User: How does this starting antibody Fv sit on its target, an SRPBCC family protein from Actinomycetota?

Target: MSTGSASITIDRPPAEVWAAIADITRMGDWSPECIAGRWVGGATGPAIGATFEGDNVAKLAGRTIKKWTTTSEVTACEPGAVFEFVAEGYTTWRYSFEAAGTGTRVTETFDYTAKGFMGFVYDKVLFRPKAMTKGMQRTLERVKAGLEHP

Starting design: VH: QVQLVQSGAEVKKPGSSVKVSCKASGGVSDSLIIGWVRQAPGQGLEWVGSVYLAYEKANYARKFQGRVTITADKSSNIAYMELTSLRFEDTAVYYCARVLLFFDSVSGILRFAGLDVWGQGTTVTVSS VL: QSALTQPPSASGSPGQSVTISCTGTYNDLESSRSISWYQQHAGKVPKLMIFEVNERASGVPDRFSGSKSGNTASLTVSGLQAEDEADYYCSSYLLDEDEFVFGGGTKLTVL

Predicted structure:
């Protein structure tokens, strides 16, 4: 199983930073590929067991070449402290929030638990965890910019 | 662009074995996964198992564990399915099909989305 | 041991809409996006029609649509035509089982 981590300090209180990240309907503001997020299955906001979908595109030369939807379930939800979800049943994304002076140190971690044949294929097609870590860092930088410079 | 061509029909006796081939051509990628699906006369579709061609790594449906061997020759892009100890109820059309992968390295998402390219089928008849 | 349940048959008149259901055993489809639908005319190989719950495969007319609500996926064929008469199968990849499963199939008759 592969893991990755990225951290950034954002000059906003932990509750504010947490609320921005936990509102998955704003994923289009941060992610280079996600264009929309929505709560599903009767969920209306972040809570353990709440499920959400993300609509994604990949573009080449300004043209959309790939579209897909992802499904995730929230597995940890503590305002101002942690937000965690499992994407597609095996990819865990976790955000932790710690006060840092008047701001917040946000740590984003990635881990996956897929085993067997799916896990074998996943390891082979993913093969570059450092590329994931760079993407994670870019996402945190976009959150920082969006919150500090609205 | 990928095409899958299977070996010809087989007539086998009970207790024997059959080995069906599936050759991939037309822009085969290093991520090619070939699945096997069977269909008995008048019946539905049934998953048998798969092979990740580049690594010759196979996976089997629980129902077929122990009687089926799925292999690949990555140099020729051929997948094989061998079924042993044949019974009358193994009479079926055996299809190979490409597993459609959805993968995104930024979000870390992988999904087996379906079977998008099918071989023509190989009829296996078990008869005495 | 199909984990997916479909009605054995469905029918409609030309121009009408027909919906075919596919229900998981227990909650197998509740969180799944790996849901696909296949059309098979008699004596022909199966053809992928819908994948990712609601994405049409290349060349599939827009009168074919897919959806999911909870543990039930649906294929809707609107503007029914004679050529739509075929067997239809749903399928999903089940992570716990690490394999594809198929529904039992639905024979669609155009009256």
């Amino acid at each position: 199983m592969s893991t990755g981590s990225a951290s950034i300090t954002i000059d906003r209180p932990p509750a504010e930073v947490w609320a921005a990240i936990a509102d998955i309907t704003r994923m289009g503001d941060w992610s280079p590929e996600c264009i929309a997020g929505r709560w599903v299955g009767g969920a209306t906001g972040p809570a353990i067991g709440a499920t959400f979908e993300g609509d994604n595109v990949a573009k080449l030369a300004g043209r959309t070449i790939k579209k897909w939807t992802t499904t995730s379930e929230v597995t940890a939800c503590e305002p101002g402290a942690v937000f965690e979800f499992v994407a597609e049943g095996y990819t865990t994304w976790r955000y932790s929030f710690e006060a840092a002076g008047t701001g917040t140190r946000v740590t984003e971690t990635f881990d996956y638990t897929a085993k067997g044949f799916m896990g074998f294929v996943y390891d082979k097609v993913l093969f570059r965890p450092k590329a994931m870590t760079k993407g994670m860092q870019r996402t945190l930088e976009r959150v920082k910019a969006g919150l500090e410079h609205p | 662009q990928v095409q899958l061509v299977q070996s010809g029909a087989e007539v086998k006796k009970p207790g024997s074995s059959v080995k069906v081939s599936c050759k991939a051509s037309g822009g085969v990628s290093d991520s090619l996964i070939i699945g096997w699906v069977r269909q008995a006369p008048g019946q539905g579709l049934e998953w048998v198992g798969s092979v990740y061609l580049a690594y010759e790594k196979a996976n089997y449906a629980r129902k077929f564990q122990g009687r089926v061997t799925i292999t690949a020759d990555k140099s020729s892009n051929i997948a094989y399915m061998e079924l042993t100890s044949l019974r009358f109820e193994d009479t079926a059309v055996y299809y190979c099909a490409r597993v459609l992968l959805f993968f995104d390295s930024v979000s870390g998402i992988l999904r087996f989305a379906g079977l998008d390219v099918w071989g023509q089928g190989t009829t296996v008849t078990v008869s005495s | 041991q199909s984990a997916l349940t479909q009605p054995p048959s469905a029918s409609g008149s030309p121009g009408q809409s027909v919906t075919i259901s596919c229900t998981g055993t227990y909650n197998d489809l509740e969180s799944s996006r790996s849901i696909s639908w296949y059309q098979q005319h008699a004596g022909k190989v199966p053809k992928l029609m819908i994948f990712e719950v609601n994405e049409r495969a290349s060349g599939v007319p827009d009168r074919f649509s897919g959806s999911k609500s909870g543990n039930t996926a649906s294929l809707t064929v609107s503007g029914l035509q004679a050529e739509d008469e075929a067997d239809y199968y749903c399928s999903s990849y089940l992570l716990d089982e690490d394999e594809f499963v198929f529904g039992g199939g639905t024979k669609l008759t155009v009256l």

Advisor: All structures and binding outcomes here are model predictions, not assay measurements. H: and L: mark the binder's heavy and light chains, and unprefixed residues are the target's. Numbering is sequential along each chain.

CDR-H3 reaches from the strands around Trp68 and Thr91 to a helix, where H:Leu110 and H:Phe112 cover Met118 and Val121. CDR-H2 lies against Phe117, Phe120 and Lys124. H:Arg111 forms a salt bridge with Glu88, and L:Asp98 hydrogen-bonds to the backbone of Phe117 and Met118. This design is the baseline until a variant improves on it.

User: Does combining H:Phe102 to Thr, H:Ser107 to Ile and H:Phe112 to Ile raise, lower or preserve binding?

Advisor: It is predicted to preserve it, and the baseline stays. H:Ile107 gains packing against Thr70, Ala87 and Glu88. However, H:Thr102 loses Lys66 and Trp68, and H:Ile112 keeps only Met118. The gains and losses may cancel.

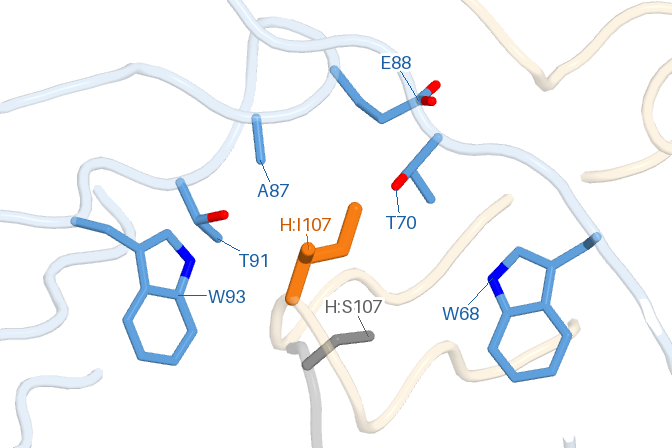
H:Ser107 to Ile near Thr70, Ala87 and Glu88, with the old side chain gray, the new one orange and target residues blue. These views use one predicted model apiece and draw its polar contacts as dashes; the text goes by what most predictions agree on, which may be fewer bonds.

User: Briefly, how does H:Gly108 to Lys change binding?

Advisor: It boosts predicted binding and becomes the baseline. Lysine keeps glycine's backbone hydrogen bonds to Thr91 and Tyr122, adds packing against Trp93, Phe110 and Met132, and bonds to the Met132 backbone. Its long hydrocarbon stem probably fills space that glycine leaves empty.

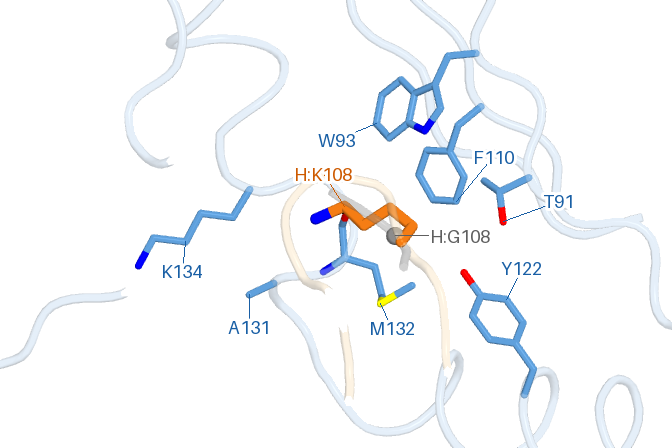
H:Gly108 to Lys among Trp93, Phe110 and Met132.

User: How do H:Ser107 to Arg and H:Lys108 to Arg change affinity?

Advisor: They are expected to lower it sharply. The baseline residues sit against Thr70, Trp93 and Phe110, but this variant cannot be placed reliably. Adjacent bulky, charged groups may not fit these largely nonpolar surroundings, though neither mutation can be singled out.

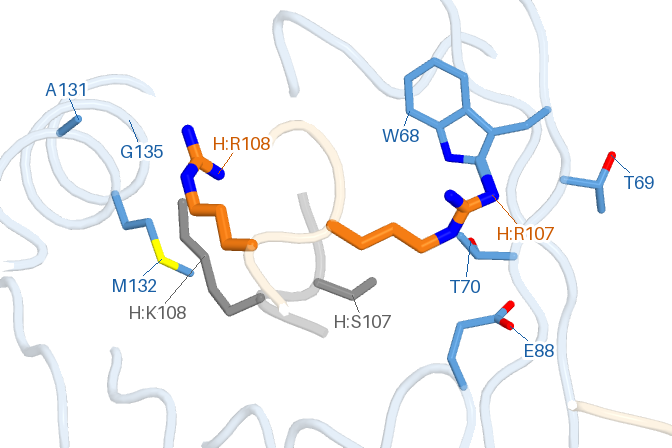
H:Ser107 to Arg and H:Lys108 to Arg, with Trp68, Glu88 and Met132.

User: How does the H:Tyr55 to Ile variant bind compared with the baseline?

Advisor: More weakly, in the prediction. This CDR-H2 tyrosine touches Phe120 and Lys124, whereas isoleucine reaches only Phe120, suggesting that the ring spans the helical turn better. The bond from H:Arg111 to the Thr69 backbone also disappears.

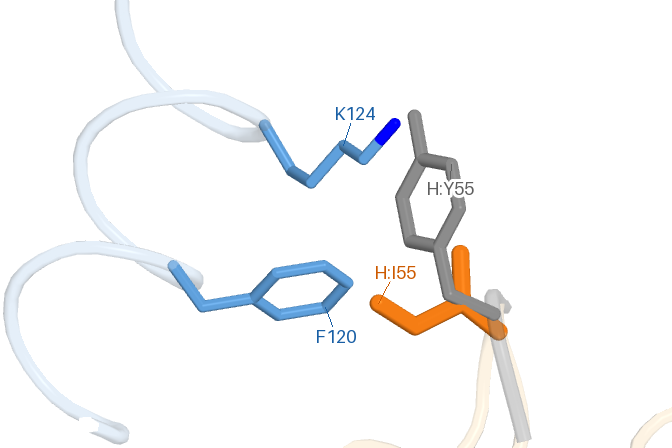
H:Tyr55 to Ile beside Phe120 and Lys124.

User: Is H:Phe112 to Arg enhancing, neutral or detrimental for affinity?

Advisor: Strongly detrimental, as modelled. Phenylalanine covers the hydrophobic patch of Phe117, Met118 and Val121, where burying a charge is probably costly. No dependable arrangement emerges to show what arginine does instead.

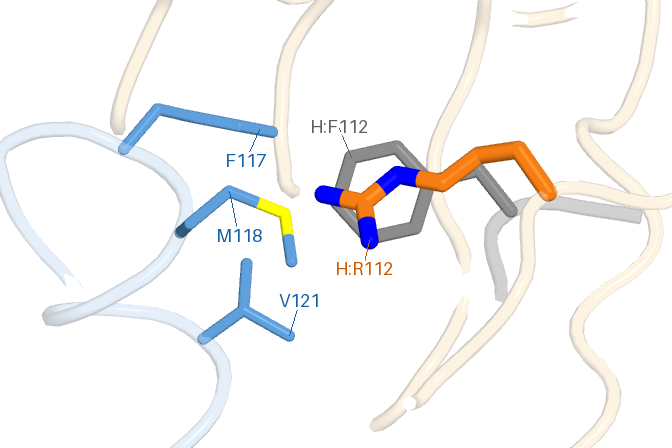
H:Phe112 to Arg, with Phe117, Met118 and Val121.

User: Do H:Leu110 to Glu and L:Asp98 to Phe make the binder stickier?

Advisor: No, it is predicted to be far less sticky, and its position on the target is uncertain. Glutamate puts a charge where leucine meets Met118, Val121 and Tyr122. In CDR-L3, phenylalanine cannot reproduce aspartate's hydrogen bonds to the start of the helix. Either or both could be responsible.

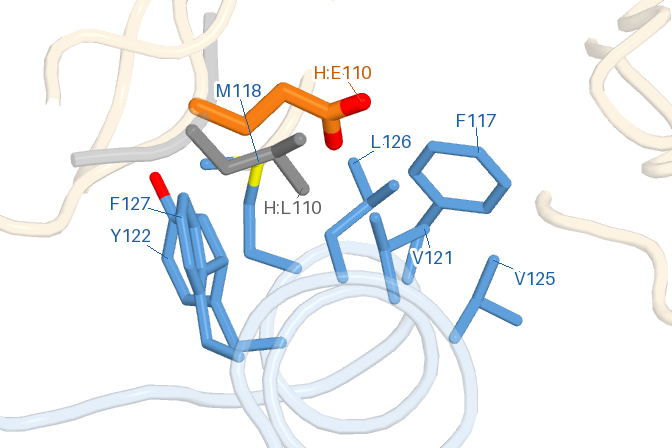
H:Leu110 to Glu, with Met118, Val121 and Tyr122.

User: Does L:Arg33 to Pro raise, lower or preserve binding?

Advisor: It lowers predicted binding. This CDR-L1 position trades contact with Thr69 for Glu88, while H:Val106 loses Trp68. Proline lacks arginine's reach and charge and may also distort the loop.

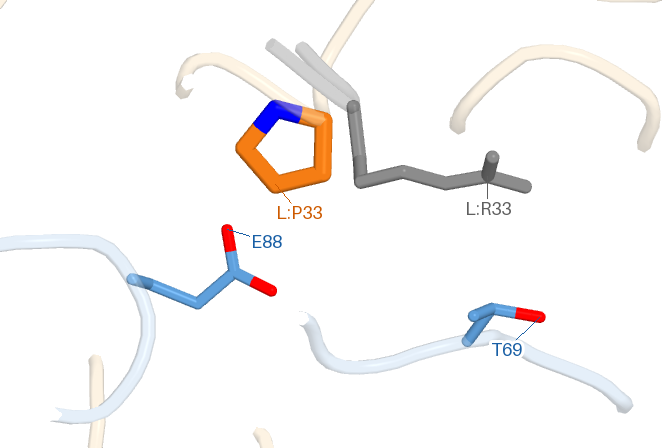
L:Arg33 to Pro near Thr69 and Glu88.

User: What do H:Ser107 to Trp and H:Ile109 to Thr do to binding?

Advisor: They boost computed binding, and both join the baseline. Tryptophan retains serine's Thr70 contact and backbone bond to Trp93, adds packing against Met27, Cys34, Phe85 and Trp93, and hydrogen-bonds to Asn56. Threonine keeps Ala87 and Glu88 but gives up Tyr90. The indole appears to fill a roomy pocket, although the gain belongs to the pair.

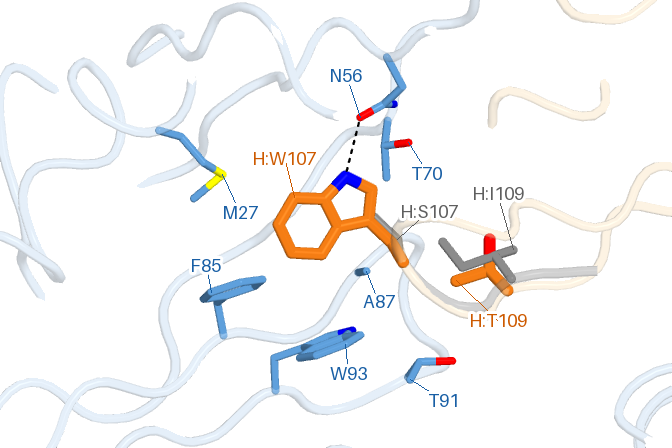
H:Ser107 to Trp and H:Ile109 to Thr among Met27, Asn56, Phe85, Ala87 and Trp93.

User: How do H:Phe103 to Tyr and L:Arg33 to Lys change affinity?

Advisor: They are expected to leave it about unchanged, so neither is kept. L:Lys33 preserves the bond to the Thr69 backbone, adding a hydrogen bond to Thr71 and a salt bridge with Glu88. H:Tyr103 holds Leu126 but loses Tyr122, Val125 and Met132, perhaps offsetting those polar gains.

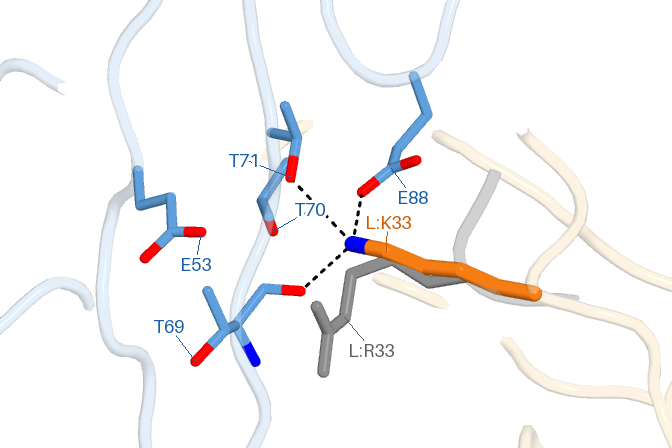
L:Arg33 to Lys near Thr69, Thr71 and Glu88.

User: How does a variant with H:Ser105 to Arg, H:Lys108 to Asp and L:Asp98 to Gly compare with the baseline?

Advisor: It is predicted to bind far more weakly. H:Arg105 gains a salt bridge with Glu33, but H:Asp108 loses Trp93, Phe110 and the bond to Tyr122, meeting Tyr112 instead. L:Gly98 drops the bonds to the helix backbone, and H:Leu110 leaves Met118 and Val121. Together these losses probably outweigh the new charge pair.

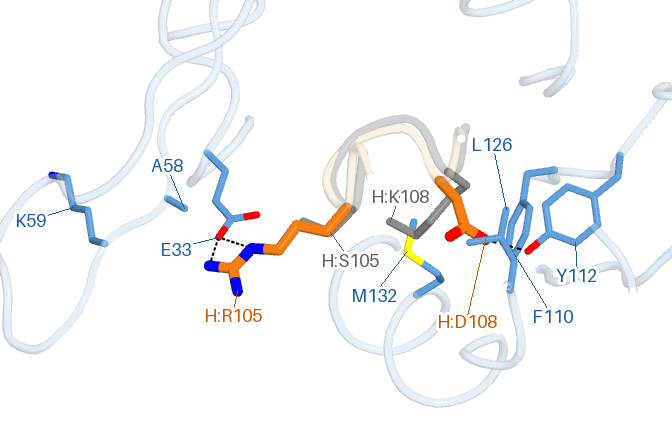
H:Lys108 to Asp and H:Ser105 to Arg, with Glu33, Phe110, Tyr112 and Met132.

User: Would you classify H:Thr109 to Ser as enhancing, neutral or detrimental?

Advisor: Detrimental to modelled affinity. Threonine rests against Ala87 and Glu88, as does the original isoleucine, while serine only grazes them. A branched side chain seems to supply useful bulk here.

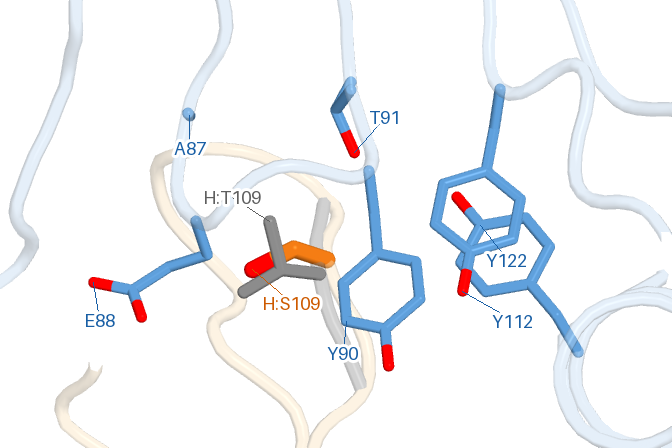
H:Thr109 to Ser near Ala87, Glu88 and Thr91.

User: Is the binder stickier with H:Leu53 to Val and H:Trp107 to Ser?

Advisor: No, less sticky by prediction. Neither H:Leu53 nor its replacement has a lasting target contact. Serine keeps Thr70 and the backbone bond to Trp93 but surrenders tryptophan's other packing and its Asn56 bond. The emptied pocket is the likelier cause, though this variant does not separate the mutations.

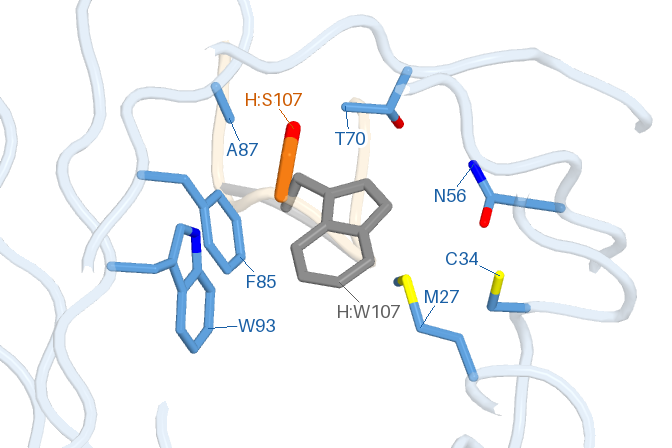
H:Trp107 to Ser among Met27, Cys34, Asn56, Phe85 and Trp93.

User: Do H:Phe102 to Leu, H:Phe103 to Trp and H:Lys108 to Pro raise, lower or preserve binding?

Advisor: They greatly lower computed binding. H:Leu102 exchanges Lys66 for Leu60, H:Trp103 retains only Leu126, and H:Pro108 loses Phe110 and the backbone bond to Thr91, consistent with proline lacking an amide hydrogen. H:Asp104 also loses its bonds to Trp68 and Thr70, so the combination may unsettle the whole loop.

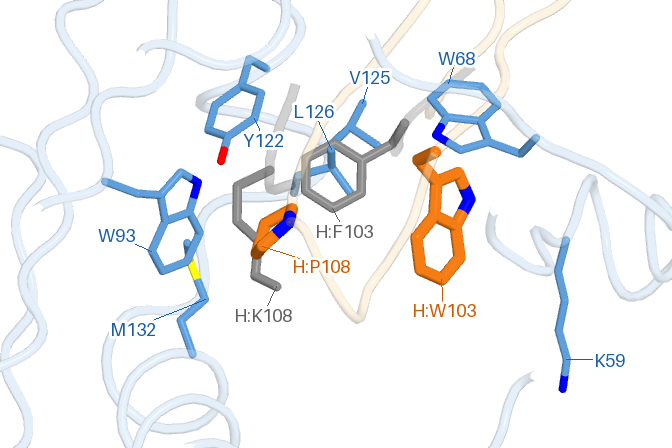
H:Lys108 to Pro and H:Phe103 to Trp, with Trp93, Tyr122, Leu126 and Met132.

User: Explain briefly how H:Ser105 to Pro, L:Glu30 to Lys and L:Ser31 to Phe change binding.

Advisor: They boost predicted binding, and all enter the baseline. Where the serines make only glancing contact, H:Pro105 settles against Trp68 and L:Phe31 lies across Thr51, Thr71 and Glu73. L:Lys30 merely brushes Thr71. Broader coverage of the strands plausibly outweighs CDR-H3's lost packing against Asn56 and Glu88, but each mutation's share is unknown.

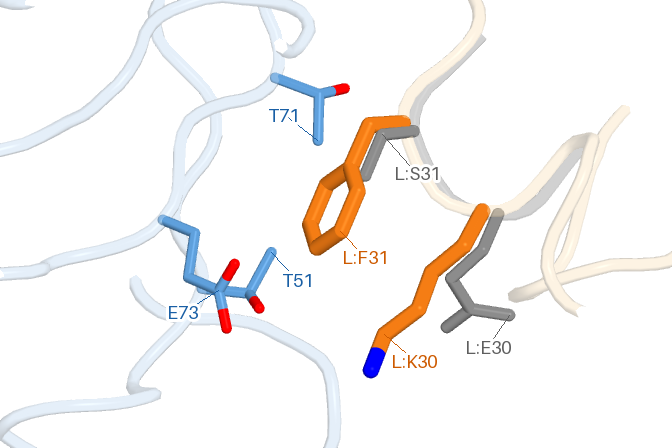
L:Ser31 to Phe and L:Glu30 to Lys beside Thr51, Thr71 and Glu73.

User: How do H:Ser31 to Val and H:Leu110 to Ala change affinity?

Advisor: They are expected to lower it. H:Val31 in CDR-H1 picks up Val125, but H:Ala110 keeps only Tyr122, losing Met118, Val121 and the backbone bond to Tyr90. Alanine is probably too short to cover this helix face, though its effect is not isolated.

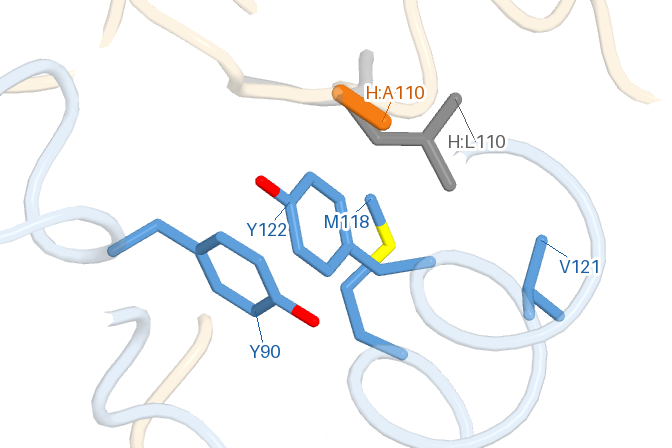
H:Leu110 to Ala among Tyr90, Met118, Val121 and Tyr122.

User: Describe how the H:Glu56 to Arg variant binds relative to the baseline.

Advisor: It is modelled to bind about as the baseline does and is not kept. Neither side chain steadily touches the target, which may explain why reversing this CDR-H2 charge matters little.

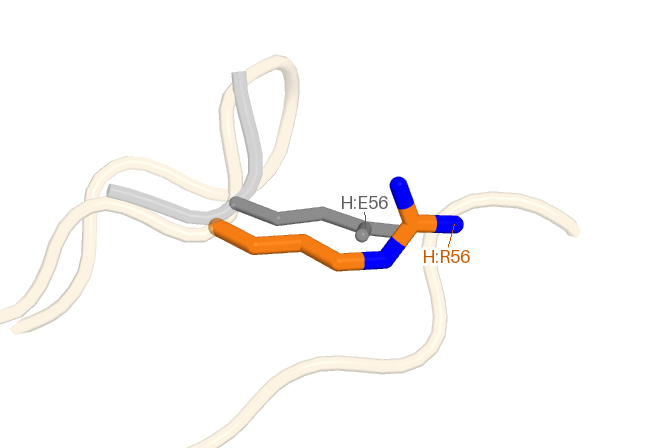
H:Glu56 to Arg, with no target residue close enough to draw.

User: Is H:Leu53 to Val together with H:Glu56 to Arg enhancing, neutral or detrimental?

Advisor: Neutral in the prediction, so the baseline stands. Neither position engages the target before or after. Valine's apparent harmlessness here supports attributing the earlier paired loss to H:Trp107 to Ser.

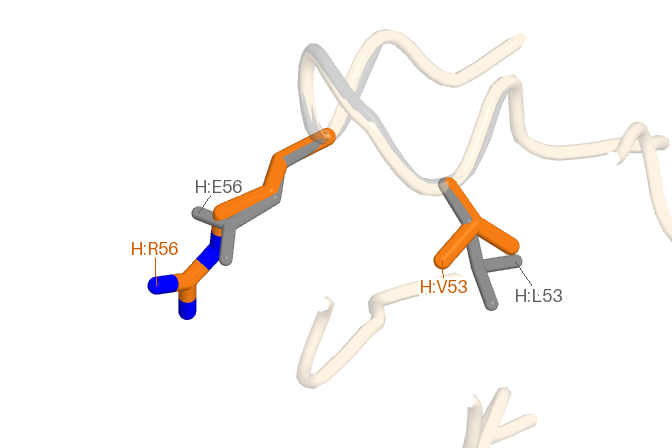
H:Leu53 to Val and H:Glu56 to Arg, with no target residue in drawing range.

User: Which design comes out best overall?

Advisor: The one carrying H:Ser105 to Pro, H:Ser107 to Trp, H:Gly108 to Lys, H:Ile109 to Thr, L:Glu30 to Lys and L:Ser31 to Phe. Its predicted binding is far better than the starting design's, and its interface is modelled with confidence.

Final design: VH: QVQLVQSGAEVKKPGSSVKVSCKASGGVSDSLIIGWVRQAPGQGLEWVGSVYLAYEKANYARKFQGRVTITADKSSNIAYMELTSLRFEDTAVYYCARVLLFFDPVWKTLRFAGLDVWGQGTTVTVSS VL: QSALTQPPSASGSPGQSVTISCTGTYNDLKFSRSISWYQQHAGKVPKLMIFEVNERASGVPDRFSGSKSGNTASLTVSGLQAEDEADYYCSSYLLDEDEFVFGGGTKLTVL

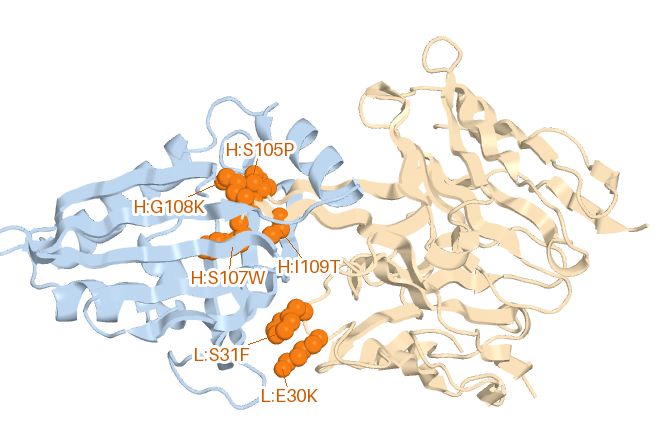
The final complex, with the target pale blue, the binder pale orange and side chains that differ from the start as orange spheres.

User: What does this target want from a binder?

Advisor: The predictions favor a CDR-H3 that fills the pocket around Trp93 while keeping its backbone hydrogen bonds. That means a large aromatic like H:Trp107, a long, slender side chain like H:Lys108 and a branched one like H:Thr109.

Along the helix, they favor hydrophobic bulk at H:Leu110 and H:Phe112, an aromatic at H:Tyr55 and, less certainly, a hydrogen-bond acceptor at L:Asp98. On the strands, they favor a long, positive residue at L:Arg33 and the packing of H:Pro105 and L:Phe31, whose benefit is seen only in combination.

They argue against placing charge on the helix's hydrophobic face, crowding the pocket with paired arginines, shortening well-packed side chains, or using proline where reach or a backbone hydrogen bond is needed.